# Substitutions in an antibody Fv against an HxlR family regulator

The target was an HxlR family transcriptional regulator from Bacteroidota.

Target sequence: MKQEAAYVCTVKDQEDLKYLQDTLYVISGKWRPQVMVAIYNGNHRYREIAKSIPGITFRMLSKELKEMEMNKLILREQDPDFPKTVTYNLTEYCASLYPLIQTMVKWAKSHREALK

Starting Fv, numbered sequentially along each chain: VH: QVQLVESGGGVVRPGRSLRLSCAASGFTFSDHSMNWVRQAPGKGLEWVAYIIANVNPTYYRDSVKGRFTISRDDSKNTLYLQMNSLRTEDTAVYYCARPPPVHYIGDRKIVDSAVWGLGTTVTVSS VL: DIVMTQSPLSLSVTPGEPASISCRSSQSLLLLGRFSYLDWYLQKPGHSPQLLIYLASNRDSGVPDRFSGSGSGTEYTLKISRVEAEDVGVYYCMQTLQPPFTFGQGTKLEIK

Folding the sequences together gives this model.
């Protein structure tokens, strides 16, 4: 039986550090969690998403949606029958972040307790 | 018509390899995430592996990690399961399955039904 | 791993009578208070599984309205309002919240 190191505070591989930075870039957008939740809750059109997020401007929302699309977290589609209607959907790739987000939330809850 | 057809099953000794294929037709294969699910004789369903559409992250049940590899070739509309180091407990019917995504266009909810193949039998015995 | 527990494991039902199958998960399948990631499948004798219900309560296309799903969080129920002979088979619940995806043990439904 190998005893694993009980605790590691640092990333030990320079290649792994780059992957960690990529992950942080994808998940750390200023409004990104709120936009994800808005679409998850059924707000699929631009103005619906904007209305559901207090304080977001159209410029901020457009930037978030563009970045999320570039990272394959959402799919932007025109309705073929009504071409002016654009719809945003979360991708299954976006859903693959759920276990990571669960772990981050679990850690954050423990962190909050530790700081009391 | 939407169809999934598995092939590549057979009878092998423990420690050997098999490669299963699943030919897809009647839908845009590249848009769909895919599962392998197995069923041992007289037993329930057991999920084996999953591959997400487009970017292709892969997931495995613990008992097959390191031995099985799920992959896809979107140009051939084909899903694969490479099974190495087979064990007697891997004996099962293996199903290829398309899960049912939910998607919206305008106000319309679009649901693609789940699709399963007929299965291919893998028997691992000494 | 999320453990799925079905009850009962076997049912014998007179045609025309209702049936109810329960499925319990070891952790909540409800994400952000909106959807429960629980599907119901039927495997008829000699056939591949077929989807009945997705996201706890939505019937798949072509599934008769005598099938209904309900529940949230950790407890889910499949109901058949009037069992017919074609409903014979094994019913499975499956969580689809996160890998590894997991099935219940199955509930065999037979006609008396």
């Amino acid at each position: 039986m190998k005893q694993e190191a009980a605790y590691v505070c640092t990333v030990k591989d320079q290649e792994d550090l780059k992957y960690l930075q990529d992950t942080l870039y994808v998940i750390s957008g200023k409004w990104r969690p709120q936009v994800m939740v808005a679409i998850y809750n059924g707000n699929h059109r631009y103005r619906e998403i904007a209305k559901s997020i207090p304080g977001i401007t159209f410029r901020m929302l457009s930037k978030e949606l563009k970045e999320m699309e570039m990272n394959k977290l959402i799919l932007r589609e025109q309705d073929p029958d009504f071409p002016k209607t654009v719809t945003y959907n979360l991708t299954e790739y976006c859903a693959s972040l759920y276990p990571l987000i669960q772990t981050m939330v679990k850690w954050a809850k423990s962190h909050r307790e530790a700081l009391k | 018509q939407v169809q999934l057809v598995e092939s590549g099953g057979g009878v092998v000794r423990p420690g050997r390899s098999l490669r299963l294929s699943c030919a897809a037709s009647g839908f845009t294969f590249s848009d769909h995430s895919m599962n392998w699910v197995r069923q041992a004789p007289g037993k329930g369903l057991e999920w084996v592996a999953y591959i997400i559409a487009n970017v292709n992250p892969t997931y495995y049940r613990d008992s097959v990690k390191g031995r099985f590899t799920i992959s896809r070739d979107d140009s051939k509309n084909t899903l694969y399961l490479q099974m190495n180091s087979l064990r007697t407990e891997d004996t099962a019917v293996y199903y290829c399955a398309r899960p049912p995504p939910v998607h919206y266009i305008g106000d319309r909810k679009i649901v693609d039904s789940a699709v399963w193949g007929l299965g291919t039998t893998v028997t691992v015995s000494s | 791993d999320i453990v799925m527990t079905q009850s009962p494991l076997s049912l014998s039902v007179t045609p025309g009578e209702p049936a109810s199958i329960s499925c319990r998960s070891s952790q909540s399948l409800l994400l952000l208070g909106r959807f429960s990631y629980l599907d119901w499948y039927l495997q008829k004798p000699g056939h591949s599984p077929q989807l009945l219900i997705y996201l706890a309560s939505n019937r798949d296309s072509g599934v008769p309205d005598r099938f209904s799903g309900s529940g949230s969080g950790t407890e889910y129920t499949l109901k058949i309002s009037r069992v017919e002979a074609e409903d014979v088979g094994v019913y499975y619940c499956m969580q689809t919240l996160q890998p590894p995806f997991t099935f219940g043990q199955g509930t065999k439904l037979e006609i008396k």

All structures and changes in binding were computed predictions, and none was confirmed by experiment.

## Step 1: VH H103R and VL F35H

This pair scored about level with the starting design, which remained the baseline. In CDR-H3, arginine turned histidine's hydrogen bond with target E77 into a salt bridge and still lay against target N89. In CDR-L1, histidine replaced phenylalanine against target Y40. Pairing opposite charges brought no evident net gain.

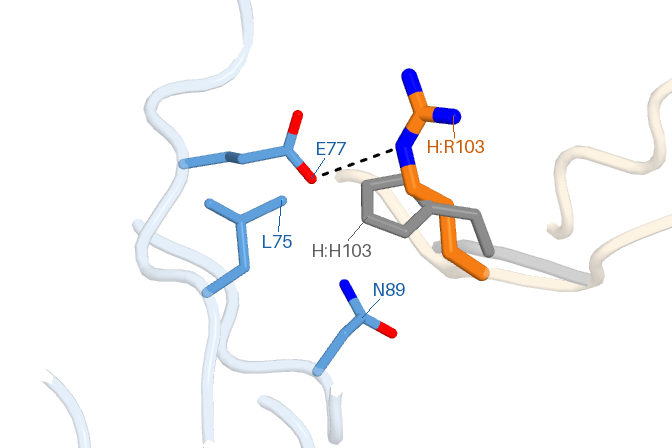
VH H103R near target L75, E77 and N89, with the old side chain gray, the new one orange and target residues blue. These views use one predicted model apiece and draw its polar contacts as dashes; the description keeps to bonds found in a majority of the models.

## Step 2: VH S33T and VL R34G

The variant was predicted to bind far worse and was dropped. VH S33 had hydrogen-bonded to target E92, and VL R34 had rested against target Y40 and N41. Threonine adds a branch and glycine removes a side chain, but the complex could not be modelled reliably, and neither substitution could be blamed alone.

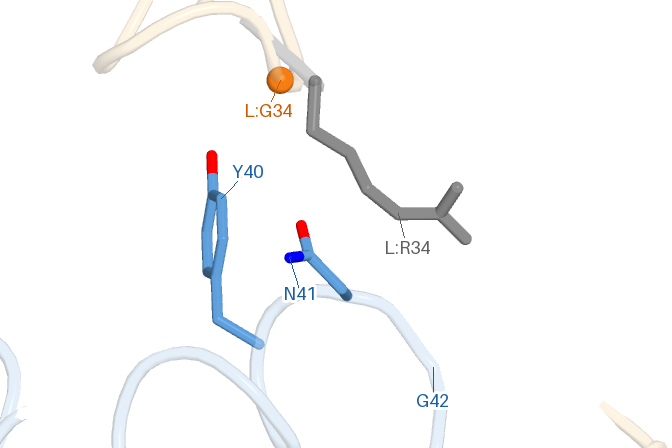
VL R34G laid onto the earlier pose, near target Y40, N41 and G42.

## Step 3: VL L31I and VL Y37R

These substitutions scored far below the baseline. Both original residues had touched target Y40, and VL L31 also reached target Y98. Altered branching or a new charge may have suited this aromatic patch poorly, although no dependable structure emerged to show it.

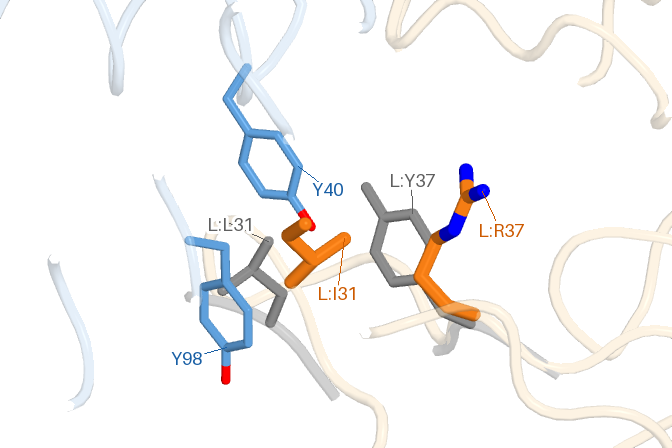
VL L31I and Y37R laid onto the earlier pose, near target Y40 and Y98.

## Step 4: VH Y104N

This substitution was predicted to boost binding greatly, and the variant became the baseline. Tyrosine had leaned on target H44 and made a backbone hydrogen bond to target N89, whereas the smaller asparagine only grazed N89.

The Fv shifted, loosening CDR-H3's contacts with target E77 and N89. In exchange, the backbones of VL S28 and L30 hydrogen-bonded to target Q102, and VH I52 met target Y93. The benefit probably came from this repositioning more than from asparagine's own contacts.

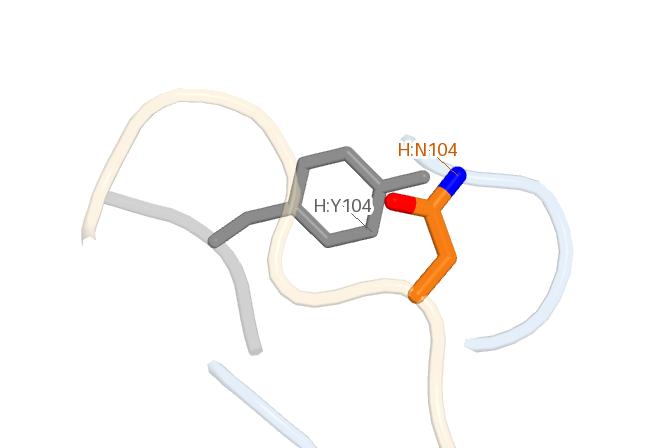
VH Y104N, with the old binder laid onto the new pose.

## Step 5: VL Y37L

Leucine was predicted to impair binding severely and was not kept. Tyrosine had hydrogen-bonded to target Y40 while lying against target Y98. The variant's placement was uncertain, but leucine lacks both the hydroxyl and the ring, which plausibly mattered beside two tyrosines.

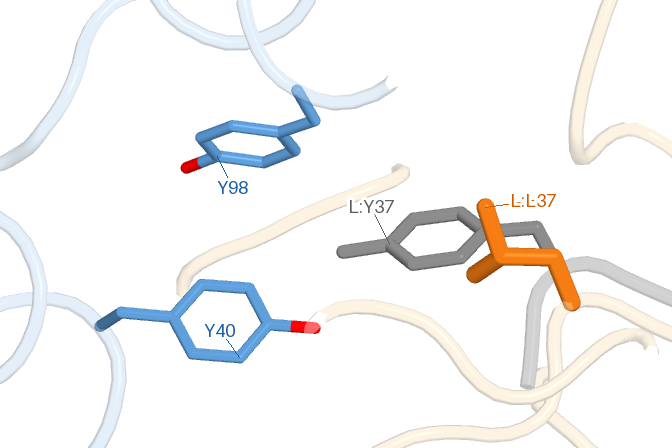
VL Y37L near target Y40 and Y98.

## Step 6: VL F35H

The variant underperformed the baseline by a wide margin in silico. Histidine preserved the contact with target Y40, but the Fv moved: VL R34 gained contacts with target N41, while VL S28, L30 and L31 lost target Q102. Preserving a local contact had not preserved the wider interface.

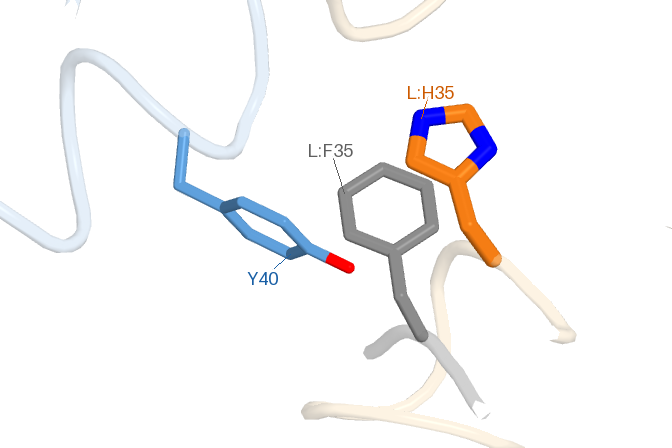
VL F35H beside target Y40.

## Step 7: VL L97V

Valine scored far below the baseline. This CDR-L3 leucine had only brushed target Y98, P99 and Q102, and the shorter valine brushed P99 alone. VL L30 also lost its hydrogen bond to Q102, hinting at indirect support, though the contacts did not fully explain so large a drop.

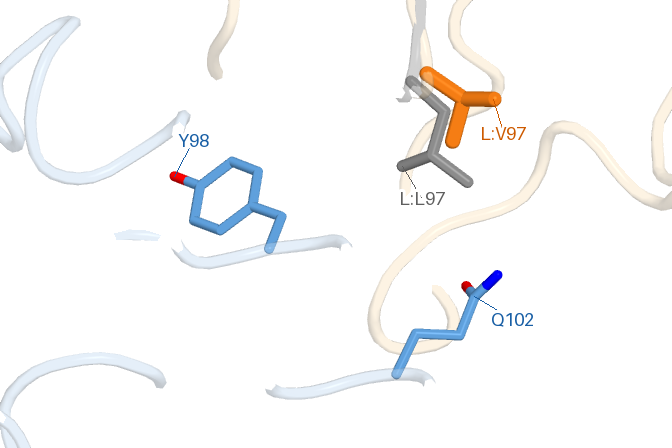
VL L97V near target Y98 and Q102.

## Step 8: VH P57V and VH N104Y

Together these were predicted to diminish binding, so the baseline stood. Valine, like proline, sat against target Y93. The restored tyrosine recovered target H44 and N89, while the Fv shifted and CDR-L1 released target Q102. This resembled step 4 in reverse, making tyrosine the likelier cause.

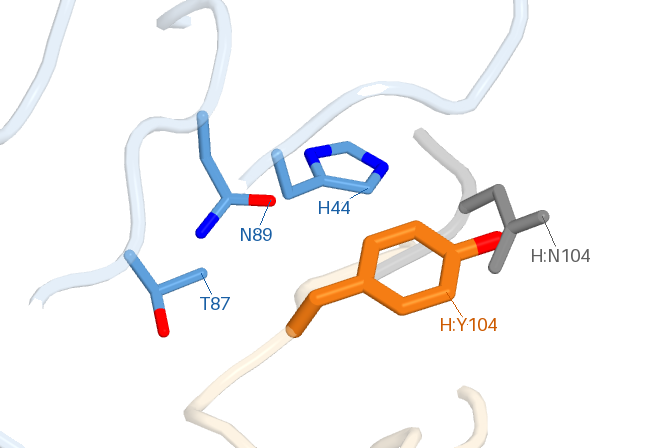
VH N104Y near target H44, T87 and N89, with the old binder laid onto the new pose.

## Step 9: VH H103R and VH I105L

The pair was predicted to bind worse and was set aside. In the baseline, VH H103 nestled against target L90 and Y98, hydrogen-bonding to Y98 and the target T91 backbone. Arginine exchanged that network for a salt bridge with target E77 and contact with target N89, apparently a poor trade. VL L30 lost its bond to target Q102, and neither residue at VH 105 made a lasting contact.

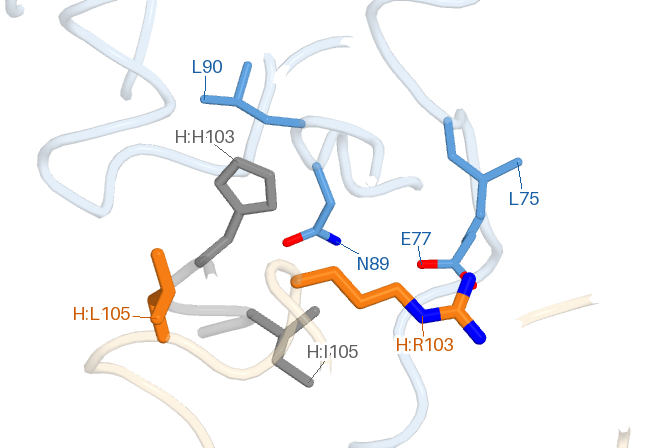
VH H103R and I105L near target L75, E77, N89 and L90, with the old binder laid onto the new pose.

## Step 10: VH N104Y and VH D107G

This combination scored far below the baseline. Neither new residue held onto the target, nor had VH D107. Yet the Fv moved and CDR-L1 lost target Q102, suggesting that tyrosine might disturb the pose even without gripping target H44. Glycine's flexibility could also have contributed.

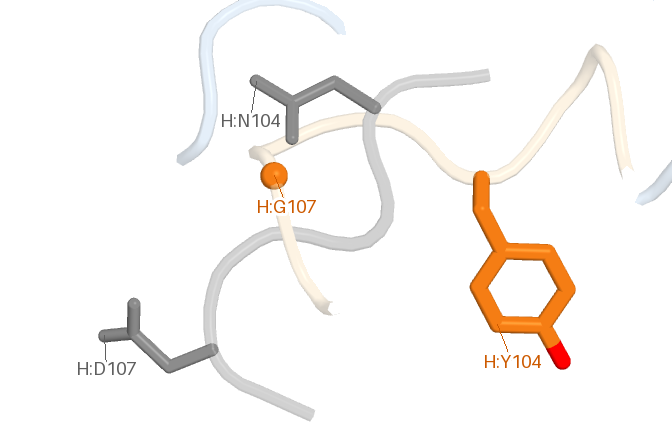
The VH N104Y and D107G substitutions in close-up.

## Step 11: VH S30K and VH N104Y

Binding was predicted to be far worse, and the baseline was retained. Neither serine nor lysine at this CDR-H1 position engaged the target steadily. Tyrosine returned to target H44 and N89, and the contacts with target Q102 disappeared, as in steps 8 and 10. Lysine's share remained unresolved.

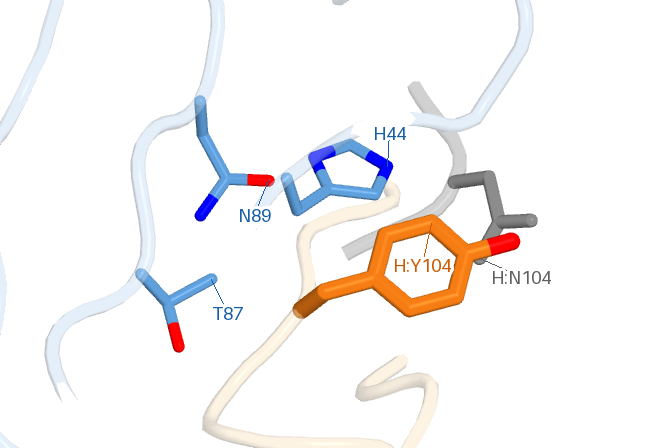
VH N104Y near target H44, T87 and N89, with the old binder laid onto the new pose.

## Step 12: VH H103R and VL F35H

The pair underperformed the baseline in silico. Arginine left histidine's network for target E77, VL H35 stayed against target Y40, and the shifted Fv lost target Q102. The same substitutions had been neutral in step 1, perhaps because the starting design had no Q102 bonds to lose.

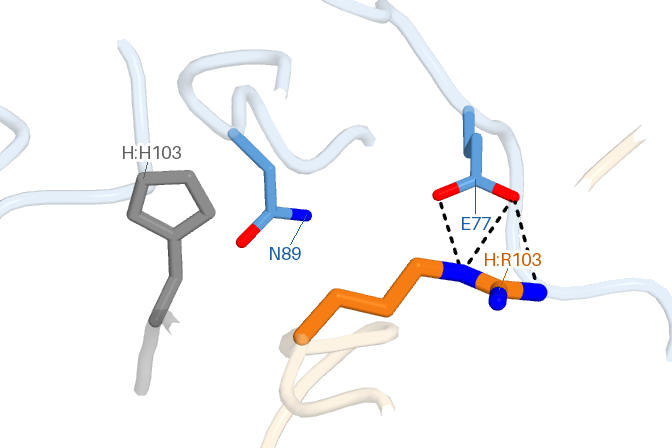
VH H103R near target E77 and N89, with the old binder laid onto the new pose.

## Step 13: VH P57V and VH H103R

These substitutions were predicted to impair binding and were not adopted. Valine maintained the contact with target Y93, while arginine again paired with target E77. VH N104 gained target H44 and N89 as CDR-L1 lost target Q102. Arginine seemed to draw the Fv toward its starting arrangement.

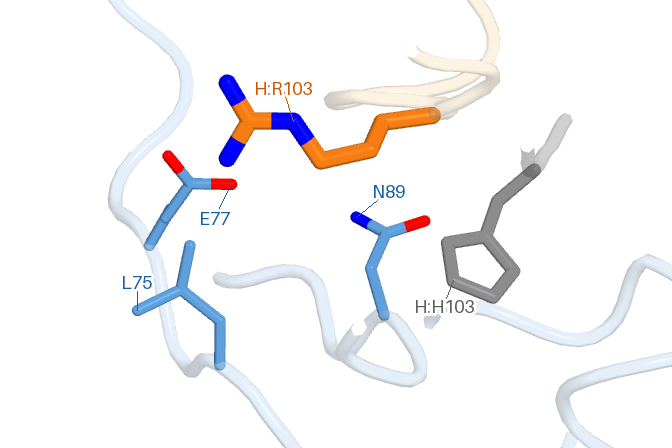
VH H103R near target L75, E77 and N89, with the old binder laid onto the new pose.

## Step 14: VH P57V and VH I105L

This variant outperformed the baseline in silico and replaced it. Valine kept target Y93, and leucine lightly touched target H44 and N89, where isoleucine had made no stable contact. VL L31 gained a hydrophobic contact with target I101, while VH V55 lost target K72. Neither substitution could be credited alone, and both had earlier appeared in lower-scoring pairs, whose other changes may have masked a benefit.

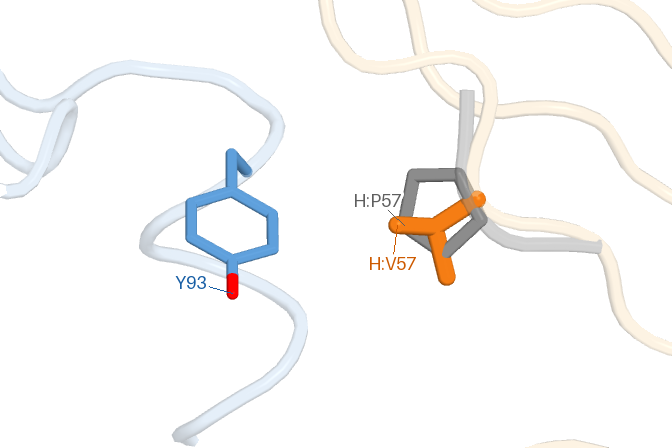
VH P57V beside target Y93.

## Step 15: VH P101F

Phenylalanine was predicted to diminish binding sharply and was discarded. It reached target E92, whereas proline had lacked a steady partner. But the Fv shifted, pulling VH H103 off target L90 and T91 and breaking VL S28's bond to target Q102. The small, rigid proline may have helped shape CDR-H3.

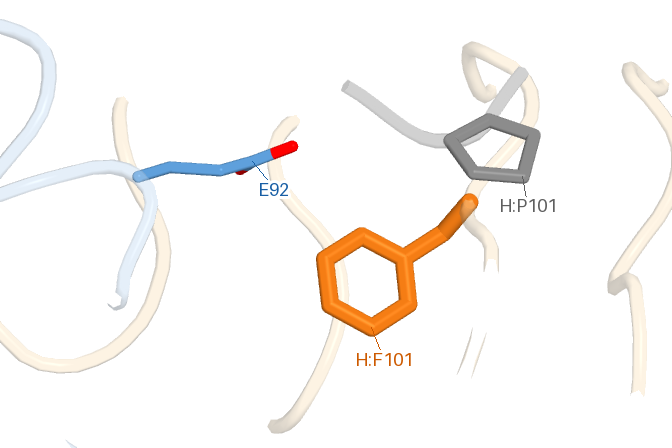
VH P101F near target E92, with the old binder laid onto the new pose.

## Step 16: VH L105Q and VL R34T

Predicted binding was essentially unchanged, so the baseline stayed. Glutamine skimmed target H44 and N89 as leucine had. Threonine kept target Y40 and added a hydrogen bond to target N41, while VH H103 lost contact with target T91. Either both positions were tolerant or their effects cancelled.

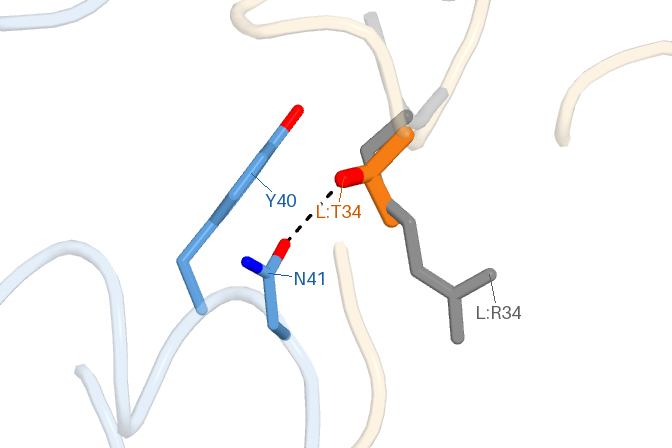
VL R34T near target Y40 and N41.

## The final design

The best design came from step 14 and carried VH P57V, Y104N and I105L. It was predicted to bind far better than the start, with moderate confidence in the modelled interface.

Final sequence: VH: QVQLVESGGGVVRPGRSLRLSCAASGFTFSDHSMNWVRQAPGKGLEWVAYIIANVNVTYYRDSVKGRFTISRDDSKNTLYLQMNSLRTEDTAVYYCARPPPVHNLGDRKIVDSAVWGLGTTVTVSS VL: DIVMTQSPLSLSVTPGEPASISCRSSQSLLLLGRFSYLDWYLQKPGHSPQLLIYLASNRDSGVPDRFSGSGSGTEYTLKISRVEAEDVGVYYCMQTLQPPFTFGQGTKLEIK

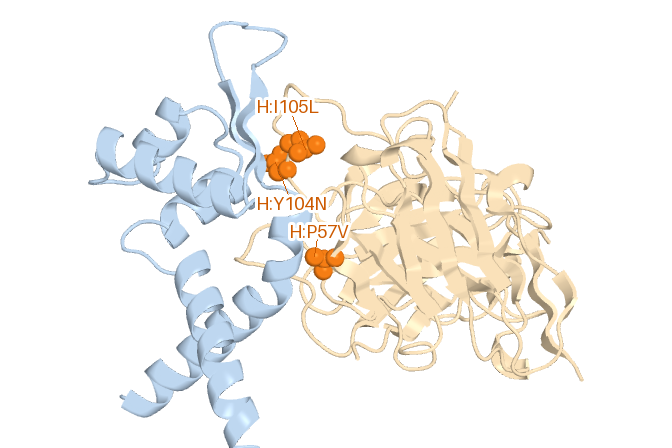
The final complex, with the target pale blue, the binder pale orange and side chains that differ from the start as orange spheres.

## What the predictions favored

The predictions favored a CDR-L1 that spanned target Y40, Y98, I101 and Q102, with leucines at VL 31 and 32, phenylalanine at VL 35 and tyrosine at VL 37. Backbone hydrogen bonds from VL S28 and L30 to target Q102 were the clearest mark of the better-scoring pose.

On VH, the favored design placed a small hydroxyl, S33, at target E92 and aliphatic residues at 52, 55 and 57 against target Y93. Histidine suited VH 103, beside target L90 and T91, and compact, polar asparagine suited VH 104. VH 105 and VL 34 appeared to allow some variety.

In this pose, the predictions argued against arginine at VH 103, bulky aromatics at VH 101 or 104, histidine at VL 35, leucine at VL 37 and valine at VL 97. A new salt bridge or ring contact did not pay off when the bonds to target Q102 were disrupted.